Client: One leucine stands out at this site, on a short helix, with several binder side chains gathered around it. The target is an HPr family phosphocarrier protein from Coprococcus catus.

Target sequence: MISAQVTIHTPHGLHLRPAGELAEEALKYRCRVSLAHGDKEISAKSLLGILSLCIRQDTEITVVCDGMDEQEALEGMVQFIEHL

Starting nanobody: QVQLQESGGGLVQAGGSLRLSCAASGRSISDYDMGWFRQAPGTEREFVAAIIQREGRAYYADSVKGRFTISIDKAKNTVYLQMNSLKPEDTAVYYCAAVPADYSQANTVYWGQGTQVTVSS

Predicted structure:
Amino acid sequence: MISAQVTIHTPHGLHLRPAGELAEEALKYRCRVSLAHGDKEISAKSLLGILSLCIRQDTEITVVCDGMDEQEALEGMVQFIEHL
Amino acid sequence: QVQLQESGGGLVQAGGSLRLSCAASGRSISDYDMGWFRQAPGTEREFVAAIIQREGRAYYADSVKGRFTISIDKAKNTVYLQMNSLKPEDTAVYYCAAVPADYSQANTVYWGQGTQVTVSS
């Protein structure tokens, strides 16, 4: 299990479009991919789950990857989020 | 493939109430995260409410908290949106959405066709 912190820079945060794109990226990996903020942790593979975090612009979140391809997943997710 | 059909929209006075229904077919909604979104003319579609089946939790956009309630009747394979204290700003086409809870298969969001809600002042 590995993790990294990233900042969400998109206007309006993780609203429908960037949330959907992020879930699609997470689904490329076989391991568990989670987003954590405050006391909440949800699967990054669920669009609706992502929206529940209410992530706004300039919010720092943690990407957590746990499984066989966790290294590739963390690198991919971090790069994807940085280029939203 | 799950298919979604919304109903229950219509014209209502400000301060009134409506209950929207989203009937699902082809698959059980117990296998999906379910949500409601809305889109007014000239705007982007926006999140309204969701329920995450695995967690059994409901979530709401700030603009509707305390006024709207999402619920599920698994026996009827239907998700509802109870809308109270309606405002003209709530006028939109309302869409039901489903995302498979088995995230290895969550590569498509399933949308209904929409139902119009019009709130007159």

Consultant: That is the target's Leu48, near its Leu47 and Leu51. Numbering runs sequentially along each chain, without an antibody scheme. Nothing here has been made or assayed, so structures and outcomes are all predictions.

Client: The first step changes the binder with G35R and A97S. Both old residues graze Leu48.

Consultant: The pair is less likely to bind, by the model, and has no reliable pose. Arginine may be too bulky beside that leucine, though serine could contribute.

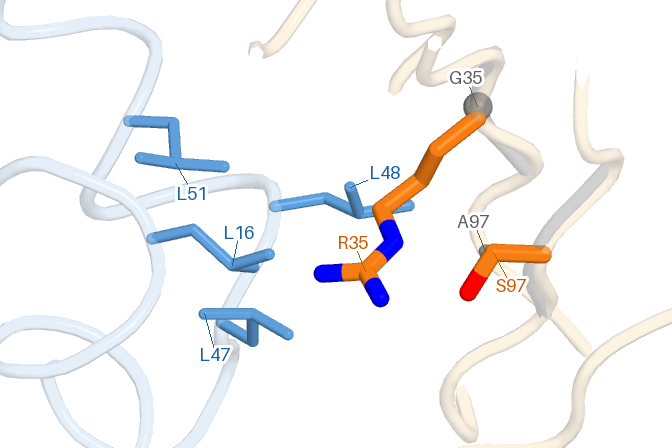
G35R and A97S on the earlier pose near Leu16, Leu47, Leu48 and Leu51, with old side chains gray, new ones orange and target residues blue. These views use one predicted model apiece and draw its polar contacts as dashes; the text goes by what most predictions agree on, which may be fewer bonds.

Client: What about I52F in CDR2 and V99F in CDR3? Ile52 rests on the target's Leu48, and Val99 on Leu47 and Leu48.

Consultant: The model finds this more likely to bind, so it becomes the working design. Both rings keep those contacts, while Phe52 adds the target's Gly49 and Phe99 its Leu51. The pose shifts: the binder's Phe47 gains the target's Ser52 and Cys54, and its Asp33 loses a hydrogen bond to Ser46. Fuller cover of the nonpolar patch probably helps, but the changes share the credit.

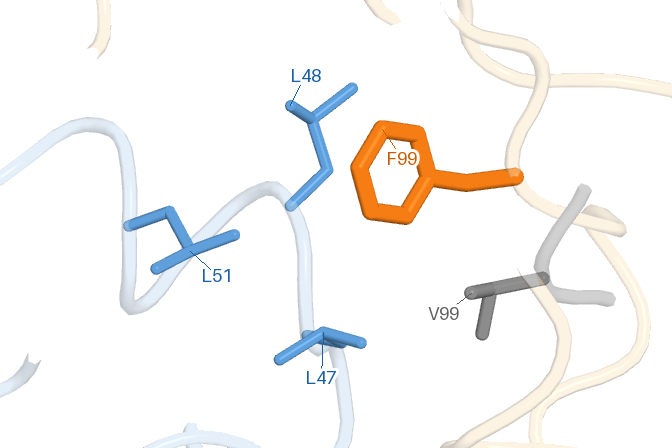
V99F beside the target's Leu47, Leu48 and Leu51.

Client: Next come R57K and F99H. Arg57 skims the target's Glu41, and Phe99 spans the three leucines.

Consultant: Binding becomes less likely in the model. Lys57 has no lasting partner, and His99 meets Ser46, Leu47 and Leu48 but misses Leu51. A polar ring may suit leucines poorly.

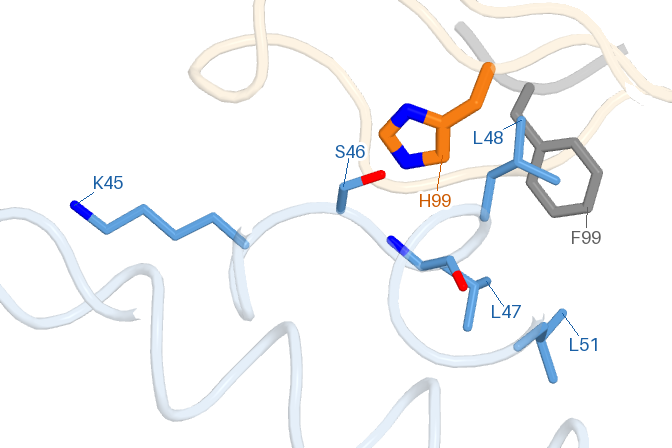
F99H with the target's Ser46, Leu47, Leu48 and Leu51.

Client: And D33W with N107L? Asp33 brushes Leu48, while Asn107 lies against the target's Gly20 and Glu24, hydrogen-bonding to the latter.

Consultant: That is far less likely to bind, by the model, and no dependable pose emerges. Leucine cannot make that hydrogen bond, and tryptophan may crowd Leu48.

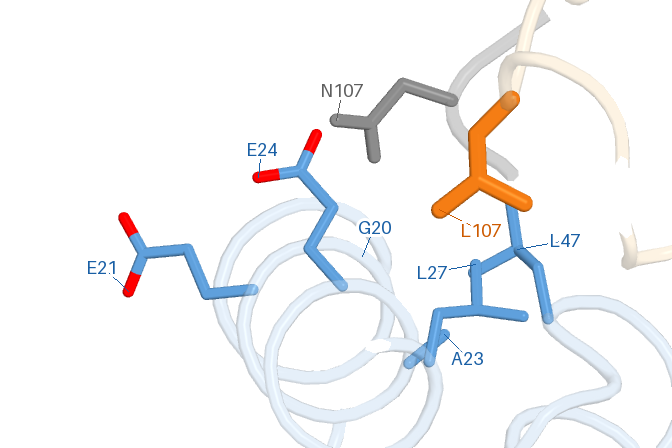
N107L near the target's Gly20, Glu24 and Leu47.

Client: Take F99W and Y103T. Phe99 covers the leucines, and Tyr103 leans on the target's Lys45 and Ser46.

Consultant: The model rates it much less likely to bind and cannot place it convincingly. Tryptophan may be oversized, or threonine too short to reach that loop.

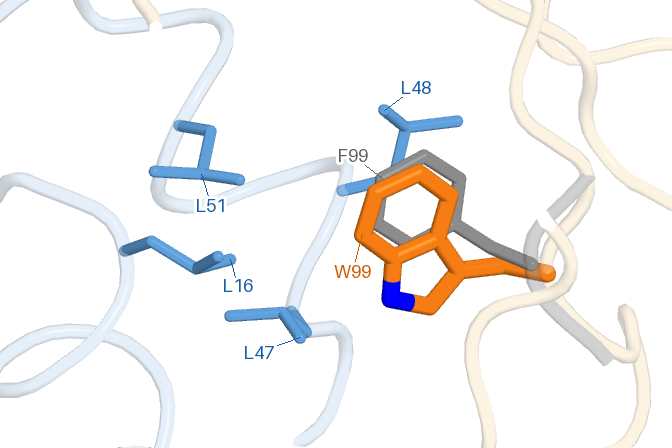
F99W among the target's Leu16, Leu47, Leu48 and Leu51.

Client: At those same positions, facing the leucines and the loop, how do F99V and Y103R fare?

Consultant: They leave it less likely to bind, by the model. Arg103 hydrogen-bonds to the target's Ser43 and touches Lys45, but Val99 only grazes Leu48. The binder's Asn107 swaps Glu24 for the backbone of Lys45 and Leu47. The new hydrogen bonds apparently don't repay what is lost.

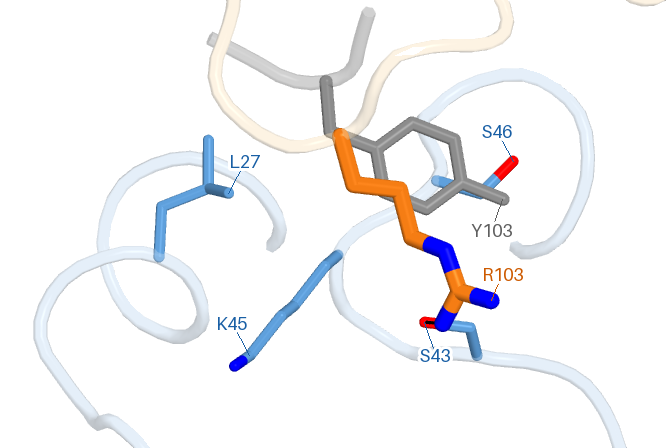
Y103R beside the target's Ser43, Lys45 and Ser46.

Client: Now G35I and F99M, replacing the glycine at Leu48's edge and the ring over the leucines.

Consultant: Binding is far less likely by the model, with no trustworthy pose. Both newcomers are hydrophobic, so shape is the suspect: position 35 may lack room for a side chain.

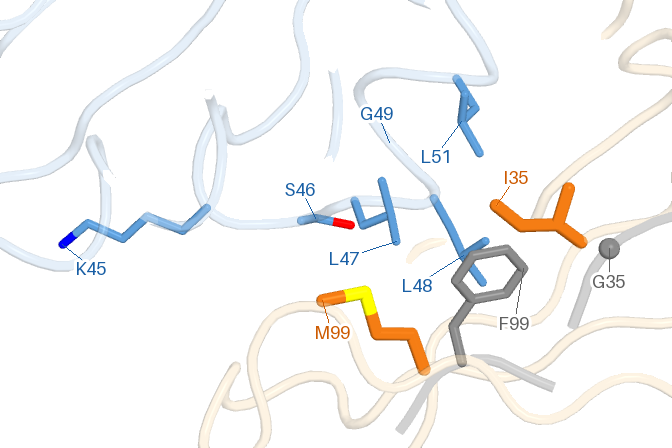
F99M and G35I near the target's Leu47, Leu48 and Leu51.

Client: Suppose F99M comes with F52H instead. Phe52 sits against the target's Leu48 and Gly49.

Consultant: This too is much less likely to bind in the model, and finds no settled position. Both phenyl rings leave Leu48 at once, which may strip away too much nonpolar cover.

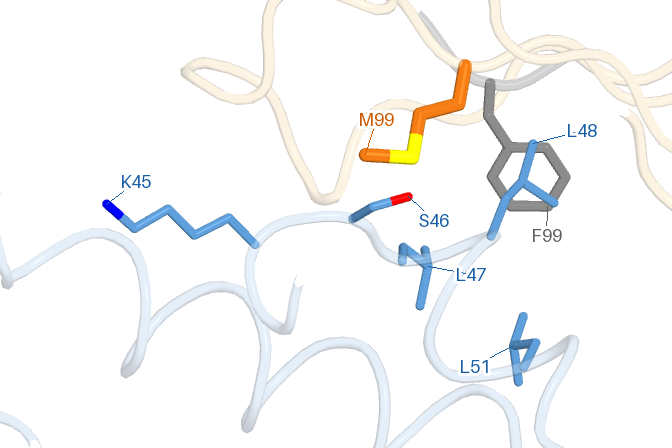
F99M with the target's Leu47, Leu48 and Leu51.

Client: What of Y59H and F99G? Tyr59 lies along the target's strand at Lys40 and Ile42, and Phe99 on the leucines.

Consultant: It is about as likely to bind, by the model, and the working design stays. His59 only skims those strand residues, and Gly99 skims Leu48. Elsewhere, the binder's Tyr103 gains Ser43 and its Val109 gains Leu47, while other contacts drop away. The contacts don't explain the tie, which warns against calling Phe99 indispensable.

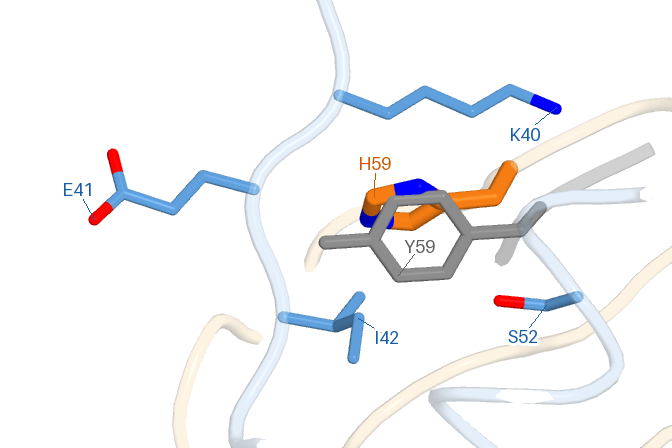
Y59H beside the target's Lys40, Ile42 and Ser52.

Client: Then F99V with N107T, altering the ring on the leucines and the asparagine bonded to Glu24?

Consultant: By the model, that is less likely to bind. Val99 keeps only Leu48, and Thr107 touches the target's Ala23 and Glu24 without the hydrogen bond. Those losses may outweigh a new backbone hydrogen bond from the binder's Ala106 to Leu47.

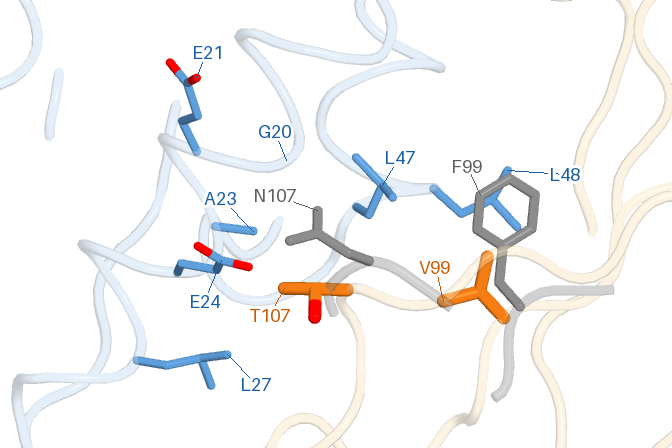
N107T and F99V near the target's Ala23, Glu24, Leu47 and Leu48.

Client: Consider Q105E and N107Q. Gln105 has no regular partner, and Asn107 meets Gly20 and Glu24.

Consultant: This one is more likely to bind, by the model, and is now the working design. Gln107 leaves Glu24 to lie against the target's Leu47 and hydrogen-bond to its backbone. Glu105 brushes Leu27, and the binder's Tyr103 adds Ser43. Glutamine's extra length plausibly suits its new place, though neither change appears alone.

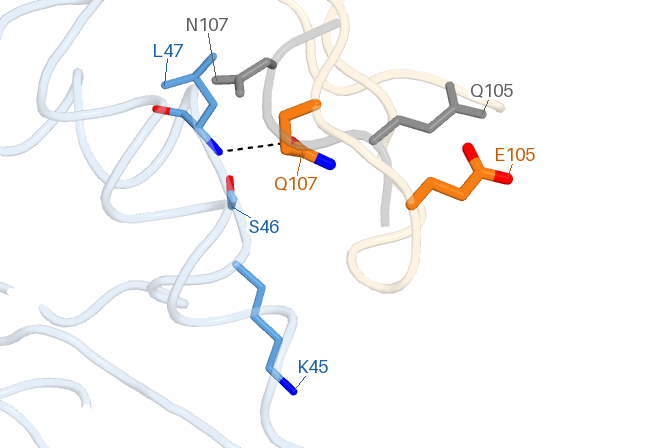
N107Q and Q105E with the target's Lys45, Ser46 and Leu47.

Client: How about A50W and F99Y? The binder's Ala50 nestles against Leu48, and Phe99 still covers the leucines.

Consultant: The model makes binding far less likely and offers no credible pose. Tryptophan probably overfills alanine's space, and tyrosine brings a hydroxyl to a greasy surface.

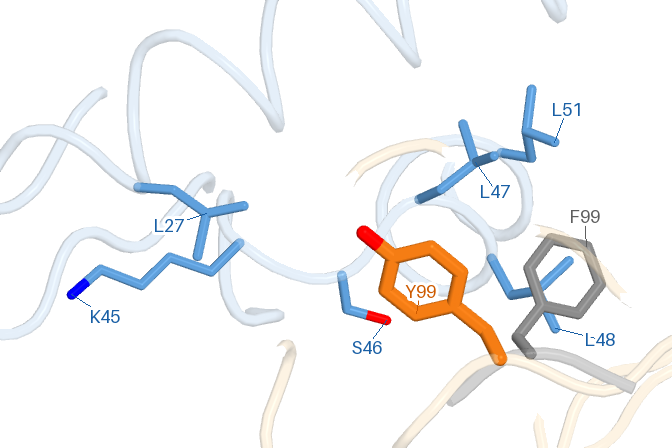
F99Y near the target's Leu47, Leu48 and Leu51.

Client: And F99Y, again over the leucines, with E105L, where glutamate brushes Leu27?

Consultant: It is much less likely to bind, the model says. Leu105 still just brushes Leu27. Tyr99 touches Ser46, Leu47 and Leu48 but loses Leu51, and the binder's Gln107 lets go of Leu47. The hydroxyl may unsettle the packing around it.

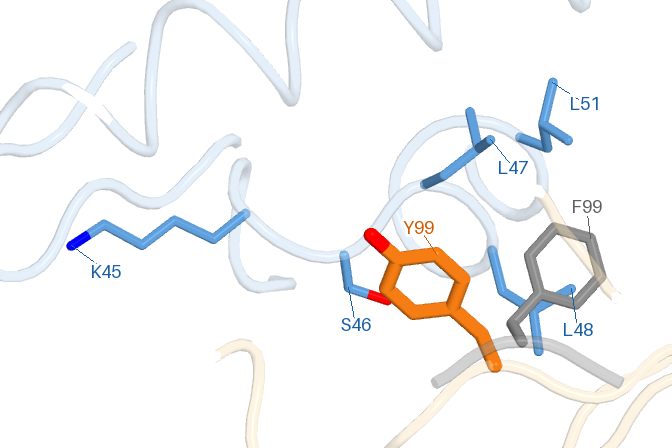
F99Y against the target's Ser46, Leu47, Leu48 and Leu51.

Client: Next are Y59V and Y103W. Tyr59 touches the target's Lys40, Ile42 and Ser52, and Tyr103 its Ser43, Lys45 and Ser46.

Consultant: Together they make it less likely to bind, by the model. Val59 loses Ile42, and Trp103 merely grazes Leu27 and Lys45. The larger ring seems to fit the loop poorly.

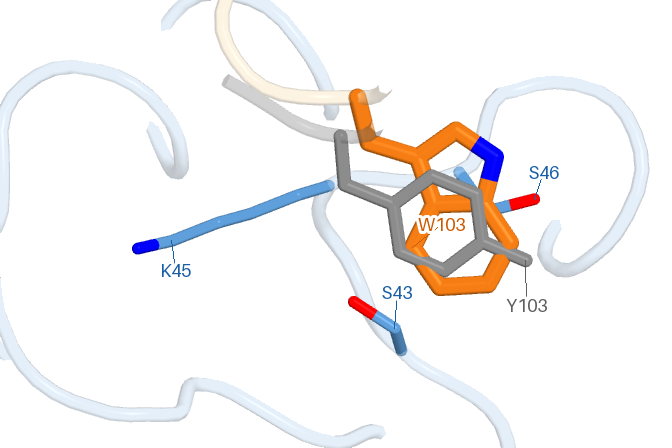
Y103W beside the target's Ser43, Lys45 and Ser46.

Client: What happens with F52T and S104R? Phe52 covers Leu48 and Gly49, and Ser104 skims the target's Leu27.

Consultant: Binding is far less likely, according to the model, and the pose is unresolved. Threonine offers little of the ring's surface, and arginine may be unwelcome by a leucine.

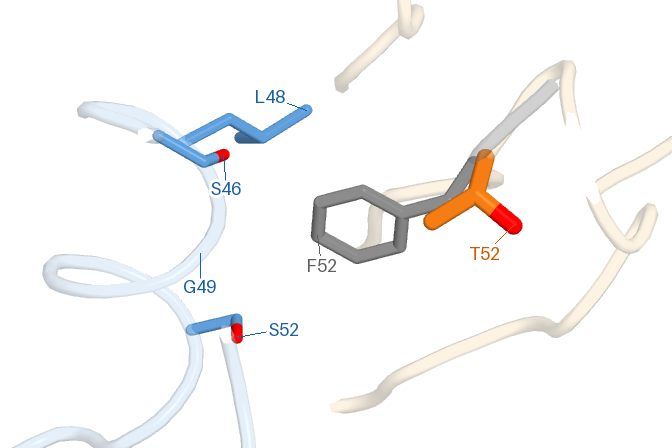
F52T on the earlier pose, near the target's Leu48, Gly49 and Ser52.

Client: And F99V with A106E? Phe99 spans the leucines, while Ala106 lightly touches Leu27.

Consultant: The model calls it much less likely to bind. Val99 holds only Leu48, Glu106 finds no steady partner, and the binder's Phe47 loses Leu48. Thinner packing and an unpaired charge could both matter.

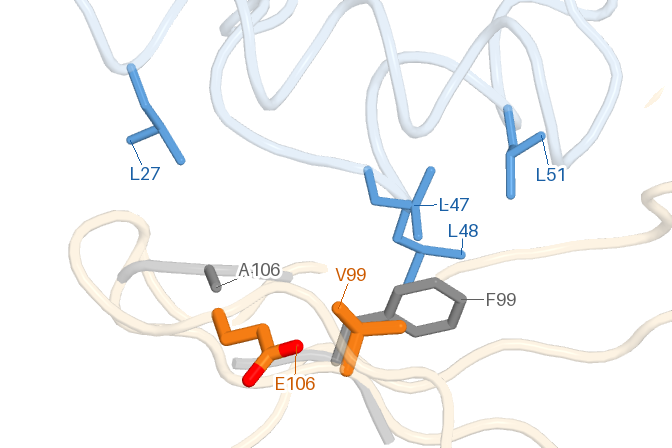
F99V and A106E near the target's Leu27, Leu47, Leu48 and Leu51.

Client: What about D33E and G35D? Asp33 grazes Ser46 and Leu48, and Gly35 grazes Leu48.

Consultant: That is far less likely to bind, by the model, with no clear pose. Burying a carboxylate beside leucine is usually costly, which may be the trouble.

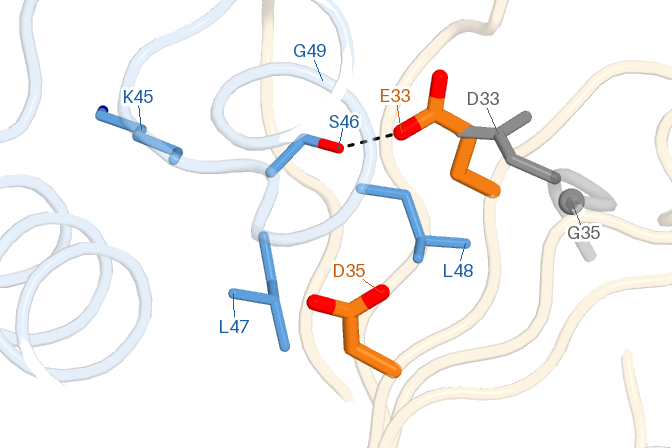
D33E and G35D near the target's Ser46, Leu47 and Leu48.

Client: Which design comes out best overall?

Consultant: The one carrying I52F, V99F, Q105E and N107Q. By the model it is far more likely to bind than the start, though its predicted interface is only moderately confident.

Final sequence: QVQLQESGGGLVQAGGSLRLSCAASGRSISDYDMGWFRQAPGTEREFVAAIFQREGRAYYADSVKGRFTISIDKAKNTVYLQMNSLKPEDTAVYYCAAFPADYSEAQTVYWGQGTQVTVSS

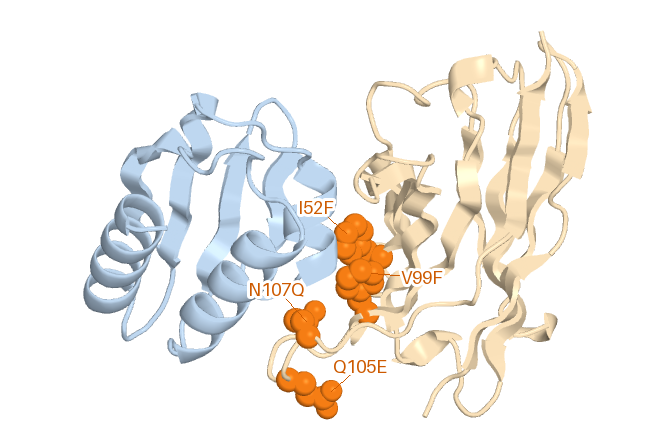
The whole final complex, with the target pale blue, the binder pale orange and side chains that differ from the start as orange spheres.

Client: So what does this target want from a binder?

Consultant: The predictions favor nonpolar cover for the target's Leu47, Leu48 and Leu51. The binder supplies it with framework Phe37 and Phe47, small Ala50, and the loop rings Phe52 and Phe99. Around that core, they favor Tyr59 along the target's Lys40 and Ile42, Tyr103 against its Ser43, Lys45 and Ser46, and glutamine at 107, paired with Glu105, reaching the backbone of Leu47.

They disfavor bulk or charge at the binder's Gly35, bigger residues at 33 and 50, and polar replacements for Phe52. At 99 no substitute improves on phenylalanine, although glycine ties alongside His59. Every change comes with a partner, so each single-position preference is an inference.